The target is a plasmid stabilization system protein from Planctomycetia: MDVRYAKEVRDDLLVSMAWLDERCVGLGDELETEFYAAVSVVQERPYSFASDHTGYRPSRLRRFTAVLYYRIESDIIVVMGLFVGGRDVSRLQDRGEP

The starting nanobody, numbered sequentially like the target: QVQLVETGGGLVQPGGSLRLSCTASGFLISDASMNWVRQAPGKGLEWLSSISFLFGLALYADSVKGRFTISRDNAKNTLYLQMNSLQPDDTAVYFCAKRDRSGGYYRLDYWGQGTQVTVSS

Computed backbone of the complex, before any changes:
Amino acid sequence: MDVRYAKEVRDDLLVSMAWLDERCVGLGDELETEFYAAVSVVQERPYSFASDHTGYRPSRLRRFTAVLYYRIESDIIVVMGLFVGGRDVSRLQDRGEP
Amino acid sequence: QVQLVETGGGLVQPGGSLRLSCTASGFLISDASMNWVRQAPGKGLEWLSSISFLFGLALYADSVKGRFTISRDNAKNTLYLQMNSLQPDDTAVYFCAKRDRSGGYYRLDYWGQGTQVTVSS
């Protein structure tokens, strides 16, 4: 299934990658790799993660205490955000419909 | 086989600018995290900047933030480092390096031969 990214996802990754690299150079790249792998899983099995009460579908990354949120729209996966380290996900409400 | 070739080094005056190039073969730079690293005379390796594979996100060491800009041209398979406001302590051999995505933590598995940058009045 084709994937599109909300404009905020670039900033989600950049902030989290920079924060991790301040702790250990290279951890940012590992986060991006895990994010890409998680998107690939969603592309193969887009309905395997149920919508929650927000209308978005959470998919947990294997590492980094991180959650990928997406929705399915007309056979397109729309990645809505990435939240790392227990960061507040309330900002998803500002990025479009659930 | 993976190859990285740096060019664009040279002698510049303090406050000057240089643009380094790194031409890659044997892989697509759009598929890899690409890095710039330098080694000043008698010093260890210093990581400077990276550009991520997925969105081309640029990250910088504090020592070069605001002065150096990493970029890439995927069609030419070439990584760039624009260096502005150069100072004598930027004198070093500059390397581009590729991370192996399967490797885990920071592991720069492939390196170029380096290009010398000398900043001197």

All structures and changes in binding described here are predictions, not measurements.

The first candidate changes serine 52 to threonine in CDR2, and predicted binding improves greatly over the start. Ser52 hydrogen-bonds to target Glu32, whereas Thr52 packs against target Met17 and Glu32, plausibly helped by its extra methyl group. The pose shifts: binder Ser33 moves its hydrogen bond from target Asp29 to Glu32, binder Asn35 takes over Asp29, and binder Val37 meets target Val25. Binder Phe55 and Leu57 give up some packing. Thr52 is carried forward.

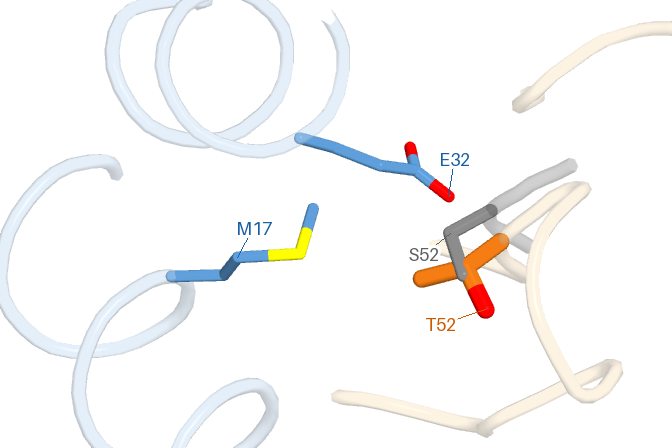
Serine 52 to threonine, with the old side chain gray, the new one orange, and target Met17 and Glu32 blue. Dashes in these pictures mark polar contacts in a single prediction; a bond that most other predictions lack is treated as absent in the text.

Carrying threonine 52 to valine and phenylalanine 55 to glutamate in CDR2, the nanobody is predicted to bind far more weakly than the best design so far. No reliable pose emerges. Phe55 lies against target Tyr5, Val9, Arg10 and Leu13, a largely nonpolar patch that probably suits a carboxylate poorly, though the valine may share the blame.

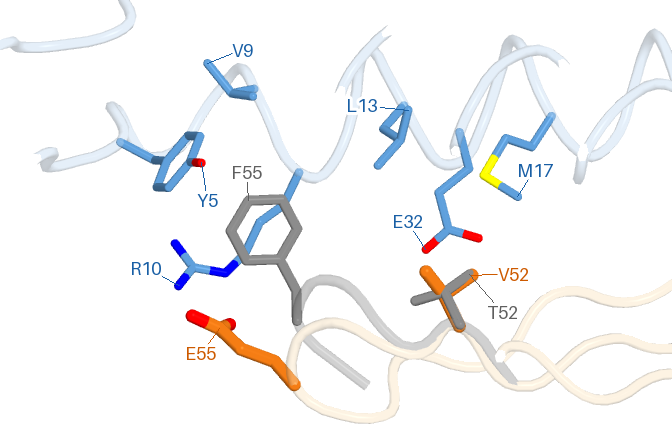
Threonine 52 to valine and phenylalanine 55 to glutamate, overlaid on the earlier pose with target Tyr5, Val9, Arg10, Leu13, Met17 and Glu32.

Incorporating arginine 107 to glycine in CDR3 is expected to reduce affinity. Arg107 rests against target Cys24, Gly26 and Glu30, while glycine only grazes target Val25. The pose moves, undoing the contacts that binder Ser33, Asn35 and Val37 gained with Thr52. Other hydrogen bonds form but apparently do not compensate.

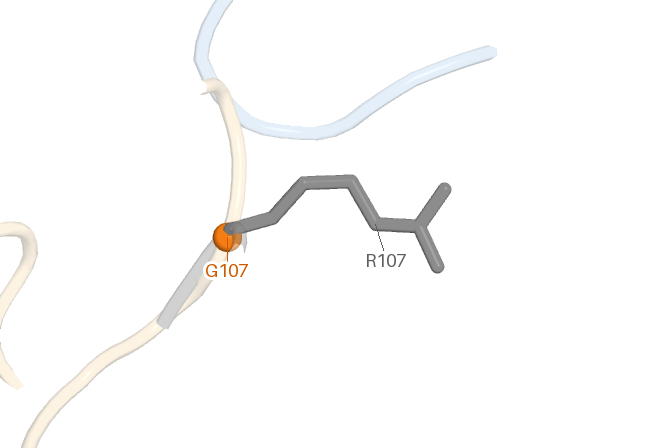
Arginine 107 to glycine, with the old binder overlaid on the new pose.

With glycine 56 to asparagine and alanine 58 to leucine in CDR2, predicted binding improves on the best design so far. Position 56 has no lasting target contact before or after, and position 58 only brushes target Leu14 either way. Elsewhere, binder Leu108 gains target Val25 and binder Arg107 leaves target Cys24. These contacts do not really explain the gain, and neither substitution can be credited alone. Both are kept.

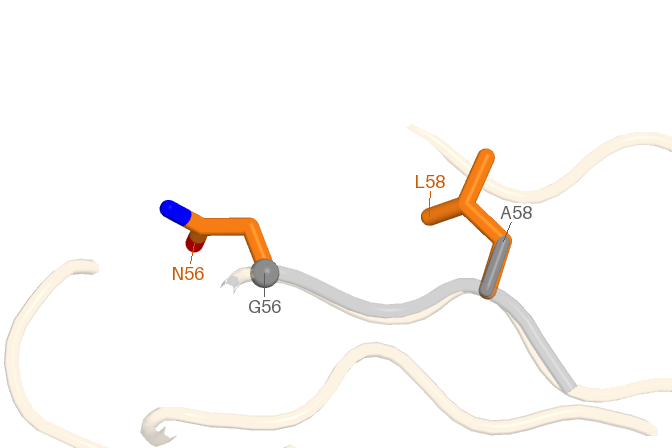
Glycine 56 to asparagine and alanine 58 to leucine on the binder.

Carrying serine 33 to asparagine in CDR1 and phenylalanine 53 to lysine in CDR2, the candidate is modelled as a much weaker binder. Asn33 keeps the hydrogen bond to target Glu32 and also bonds to Asp29. Lys53, however, loses the ring's packing against target Glu32 and Tyr36, and the backbone hydrogen bonds from binder positions 53 and 54 to Glu32 disappear. Those losses seem to outweigh the added polar contact.

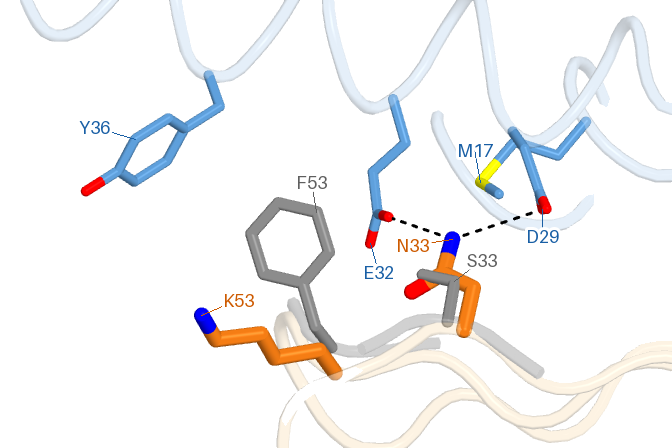
Serine 33 to asparagine and phenylalanine 53 to lysine, with target Met17, Asp29, Glu32 and Tyr36.

Incorporating arginine 99 to glutamate in CDR3 is expected to cut affinity sharply. Arg99 lies against target Asp29 and Glu30 and hydrogen-bonds to Thr33, while the variant cannot be placed with confidence. Reversing the charge beside that acidic stretch likely turns attraction into repulsion.

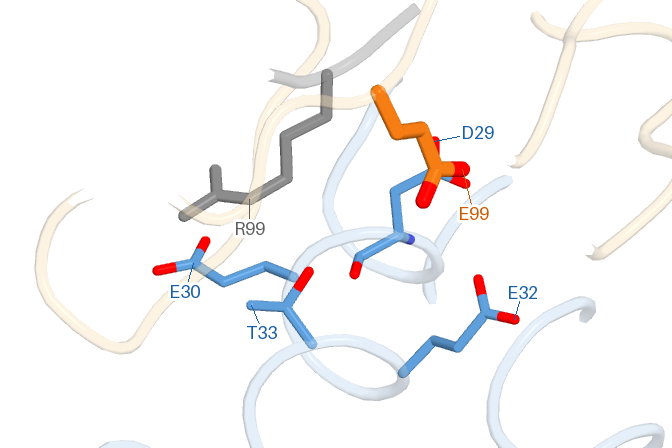
Arginine 99 to glutamate, overlaid on the earlier pose with target Asp29, Glu30, Glu32 and Thr33.

For glycine 104 to alanine in CDR3, predicted binding stays about level with the best design so far. Neither residue steadily touches the target, so the methyl group presumably has little to do. Binder Arg107 regains target Cys24 as binder Leu108 loses target Val25. Gly104 stays.

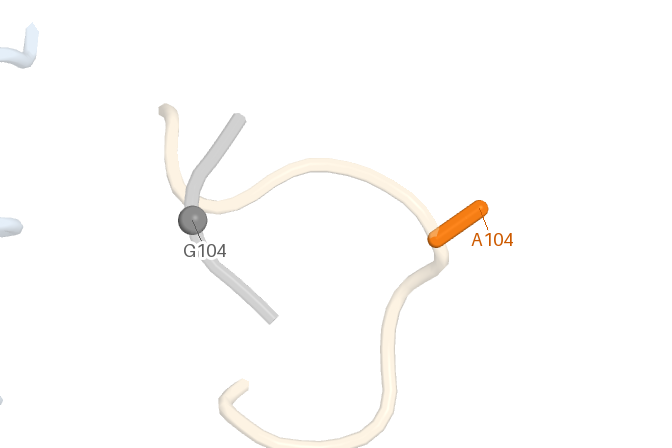
Glycine 104 to alanine, with the old binder overlaid on the new pose.

Carrying phenylalanine 53 to lysine alone, the nanobody is predicted to be a far weaker binder. The backbone hydrogen bond to target Glu32 survives, but the packing against Glu32 and Tyr36 goes, and binder Thr52, Leu54 and Leu59 also lose contacts. Lysine therefore does harm even without Asn33, probably because a flexible, charged chain cannot replace the ring's broad face.

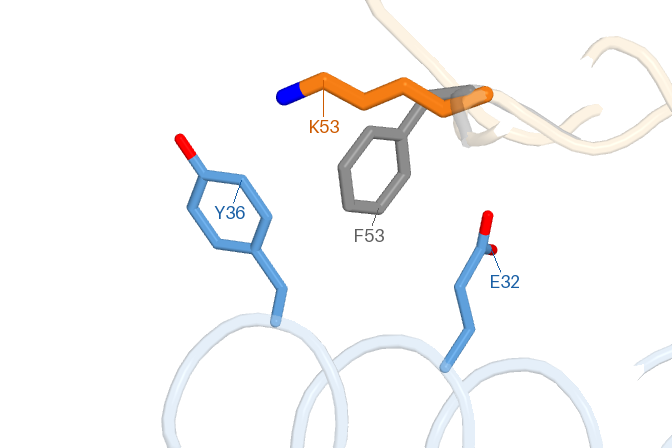
Phenylalanine 53 to lysine, with target Glu32 and Tyr36.

Incorporating leucine 54 to aspartate in CDR2 is expected to reduce affinity greatly. Leu54 nestles among target Leu13, Glu32, Phe35 and Tyr36, with a backbone hydrogen bond to Glu32. The variant has no dependable pose. Aspartate would bury a charge among nonpolar side chains and next to another carboxylate, both likely costly.

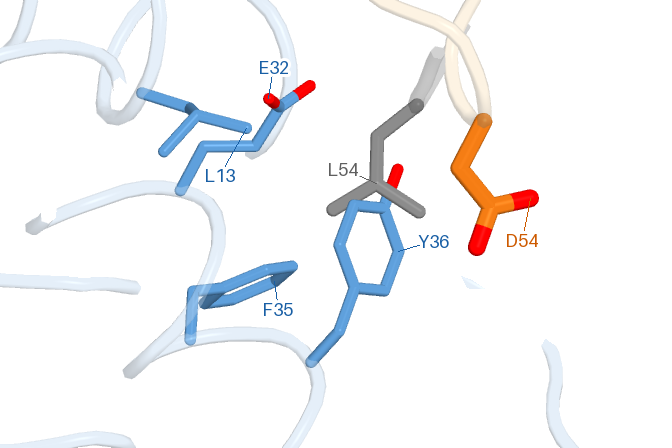
Leucine 54 to aspartate, with target Leu13, Glu32, Phe35 and Tyr36.

With phenylalanine 55 to tyrosine in CDR2 and tyrosine 106 to phenylalanine in CDR3, predicted binding deteriorates badly, leaving the pose uncertain. Phe55 packs against target Tyr5, Arg10 and Leu13, whereas Tyr106 has no stable target contact. A hydroxyl that fits poorly at position 55 is the natural suspect, but the pair does not prove it.

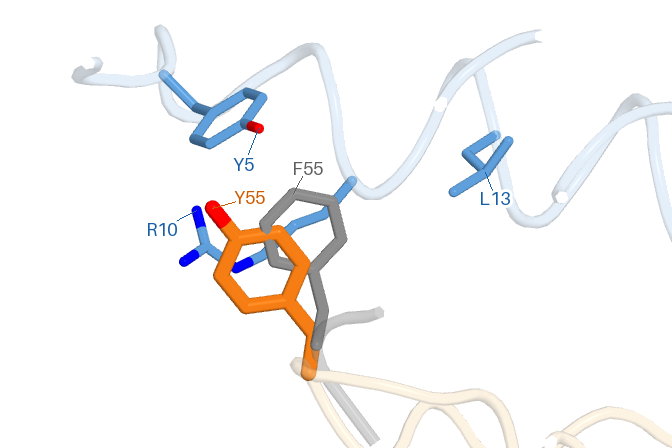
Phenylalanine 55 to tyrosine, overlaid on the earlier pose with target Tyr5, Arg10 and Leu13.

Carrying tyrosine 105 to asparagine in CDR3, the candidate is predicted to bind much like the best design so far. Neither side chain holds on to the target, which suggests this ring is dispensable. The substitution is not adopted.

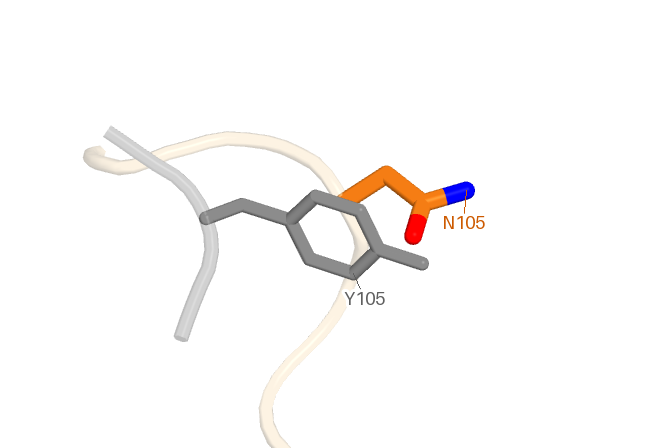
Tyrosine 105 to asparagine, with the old binder overlaid on the new pose.

Incorporating serine 33 to aspartate and phenylalanine 55 to threonine is expected to lower affinity steeply. No convincing complex forms, and either substitution could be responsible. Aspartate puts a negative charge where Ser33 hydrogen-bonds to target Glu32, and threonine is probably too small to cover target Tyr5, Arg10 and Leu13.

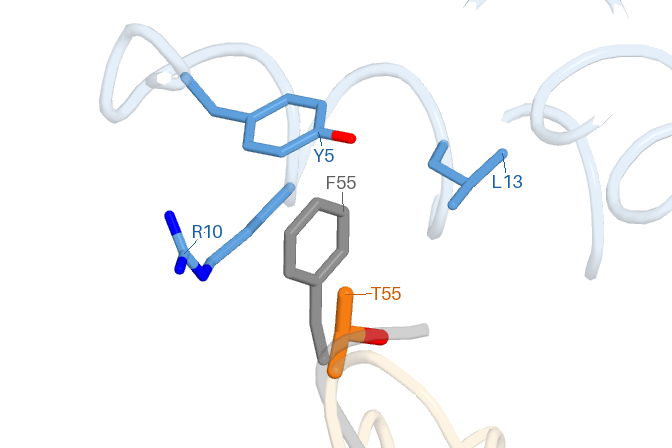
Phenylalanine 55 to threonine, overlaid on the earlier pose with target Tyr5, Arg10 and Leu13.

For serine 50 to arginine in CDR2, computed binding falls far below the best design so far. Ser50 only skims target Asp21, while Arg50 forms salt bridges with target Asp21 and Asp29 and packs against Gly28 and Asp29. However, binder Val37 loses its packing against target Val25, as does binder Leu54 against target Glu32. The bulky arginine may unsettle the surrounding fit by more than its salt bridges repay.

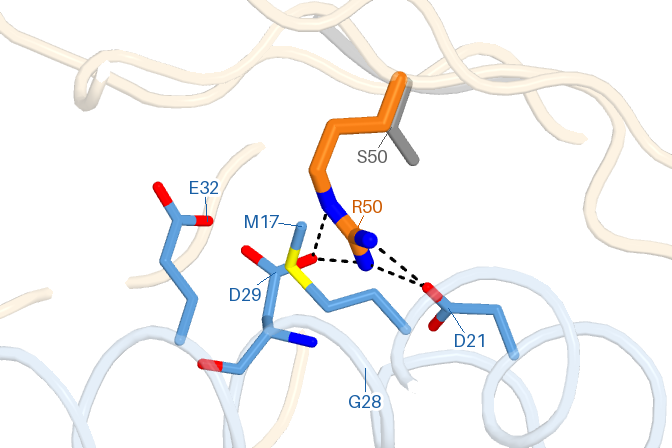
Serine 50 to arginine, with target Met17, Asp21, Gly28, Asp29 and Glu32.

Carrying asparagine 35 to aspartate in CDR1, the nanobody is predicted to bind much more weakly and finds no trustworthy pose. Asn35 hydrogen-bonds to target Asp29. Aspartate has nearly the same shape, so the likely cause is replacing a hydrogen-bond donor with a charge that repels its partner.

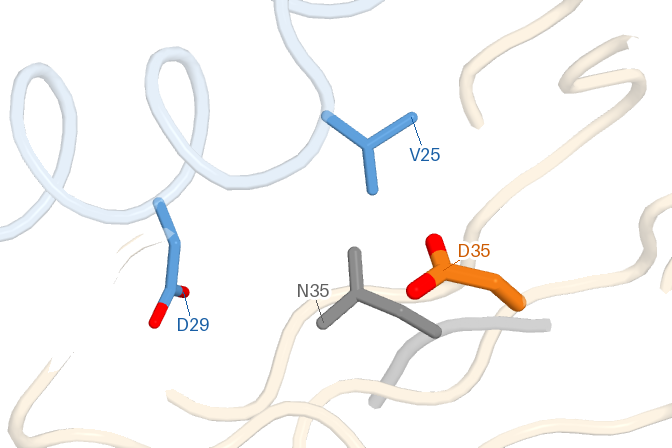
Asparagine 35 to aspartate, with target Val25 and Asp29.

Incorporating asparagine 35 to histidine and glycine 104 to arginine is expected to leave affinity about the same. His35 preserves the hydrogen bond to target Asp29 and packs against it, consistent with this position needing a donor. Arg104 finds no steady partner. Binder Arg99 gains a salt bridge to target Asp29, while binder Leu108 loses target Val25. Neither substitution is kept.

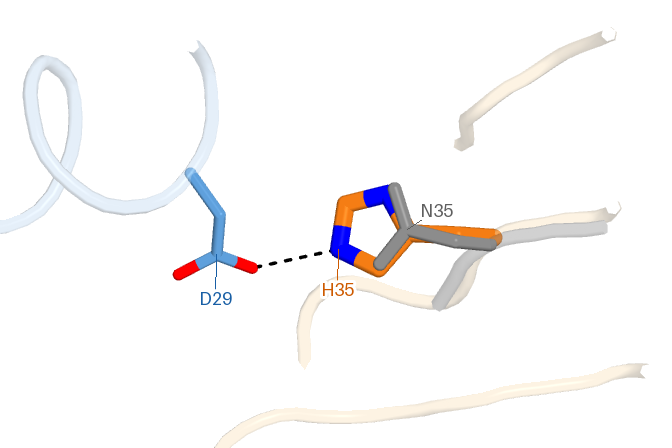
Asparagine 35 to histidine, with target Asp29.

With phenylalanine 53 to isoleucine in CDR2 and leucine 108 to aspartate in CDR3, predicted binding worsens greatly. Ile53 keeps the backbone hydrogen bond to target Glu32 and still touches Tyr36, but neither it nor binder Leu54 packs against Glu32. Asp108 loses leucine's contacts with target Val25 and Gly26, and binder Val37 also leaves Val25. A new contact between binder Tyr105 and target Arg63 apparently cannot offset the lost packing.

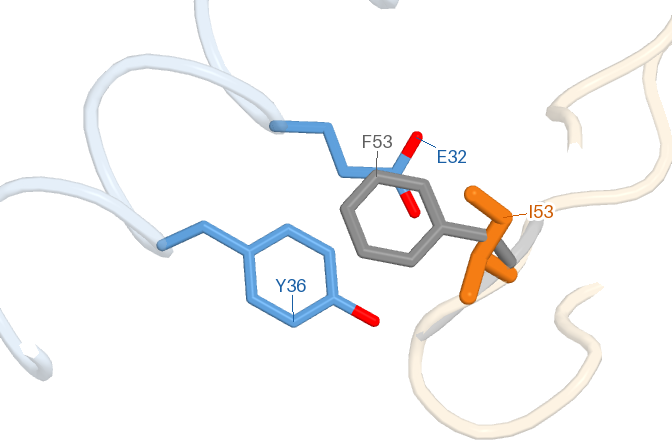
Phenylalanine 53 to isoleucine, with target Glu32 and Tyr36.

Carrying threonine 52 to serine and phenylalanine 53 to proline, the candidate is modelled as a far weaker binder. Ser52 trades threonine's packing for a hydrogen bond to target Glu32, reversing the earlier favorable substitution. Proline has no backbone NH to donate and hardly reaches Glu32, and binder Leu54 loses its backbone bond there too. Both substitutions plausibly contribute.

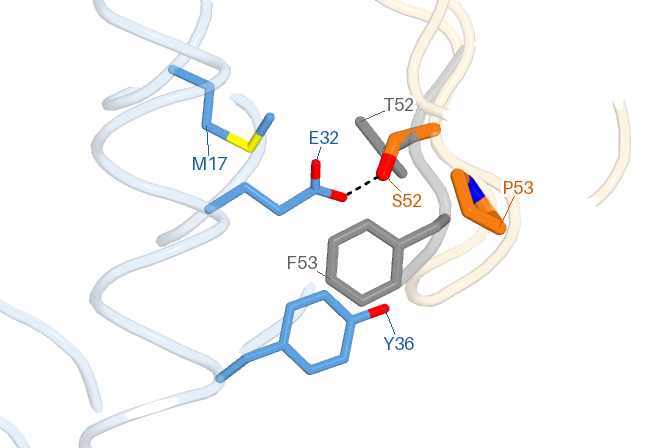
Threonine 52 to serine and phenylalanine 53 to proline, with target Met17, Glu32 and Tyr36.

Incorporating serine 50 to asparagine and leucine 54 to lysine is expected to reduce affinity severely, and the pose is unresolved. Ser50 has little contact to lose, whereas Leu54 fills the space among target Leu13, Glu32, Phe35 and Tyr36. Together with the aspartate result, this suggests that site dislikes either charge, although Asn50 is not tested alone.

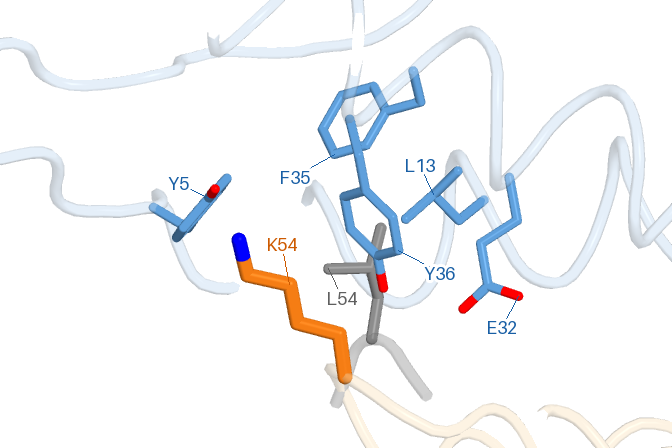
Leucine 54 to lysine, with target Tyr5, Leu13, Glu32, Phe35 and Tyr36.

The best design overall combines serine 52 to threonine, glycine 56 to asparagine and alanine 58 to leucine. It is predicted to bind far better than the start, with moderate confidence in its modelled interface.

Its sequence: QVQLVETGGGLVQPGGSLRLSCTASGFLISDASMNWVRQAPGKGLEWLSSITFLFNLLLYADSVKGRFTISRDNAKNTLYLQMNSLQPDDTAVYFCAKRDRSGGYYRLDYWGQGTQVTVSS

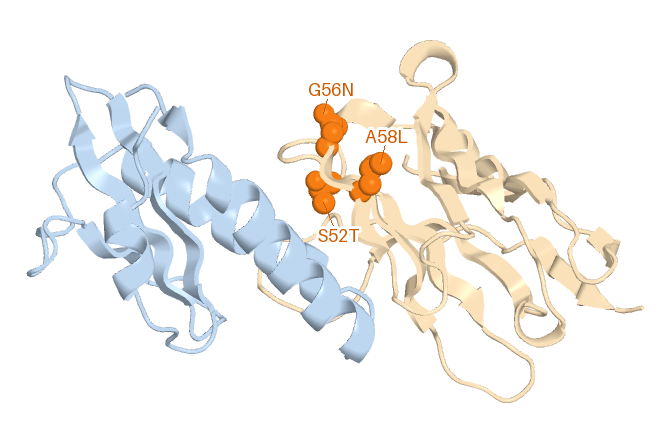
The whole final complex, with the target pale blue, the binder pale orange, and the substituted Thr52, Asn56 and Leu58 side chains as orange spheres.

Against this target, the predictions favor a hydrophobic CDR2 laid along the helices. That means threonine over serine at 52, phenylalanine at 53 against target Glu32 and Tyr36, leucine at 54 among target Leu13, Phe35 and Tyr36, and phenylalanine at 55 against target Tyr5, Arg10 and Leu13. The backbone at 53 and 54 is best left free to hydrogen-bond to target Glu32. Binder Leu57 and Leu59 extend this surface but are never varied, and Asn56 with Leu58 helps for reasons the contacts leave unclear.

Facing target Asp29, Glu30 and Glu32, the predictions favor hydrogen-bond donors and a well-placed positive charge: serine at binder position 33, asparagine or histidine at 35, and arginine at 99. They also favor keeping binder Arg107, along with Val37 and Leu108 against target Val25, while positions 104 and 105 tolerate the substitutions tried. They argue against acidic residues facing the target's carboxylates, charges in the hydrophobic contacts, and arginine at 50, even though it makes salt bridges.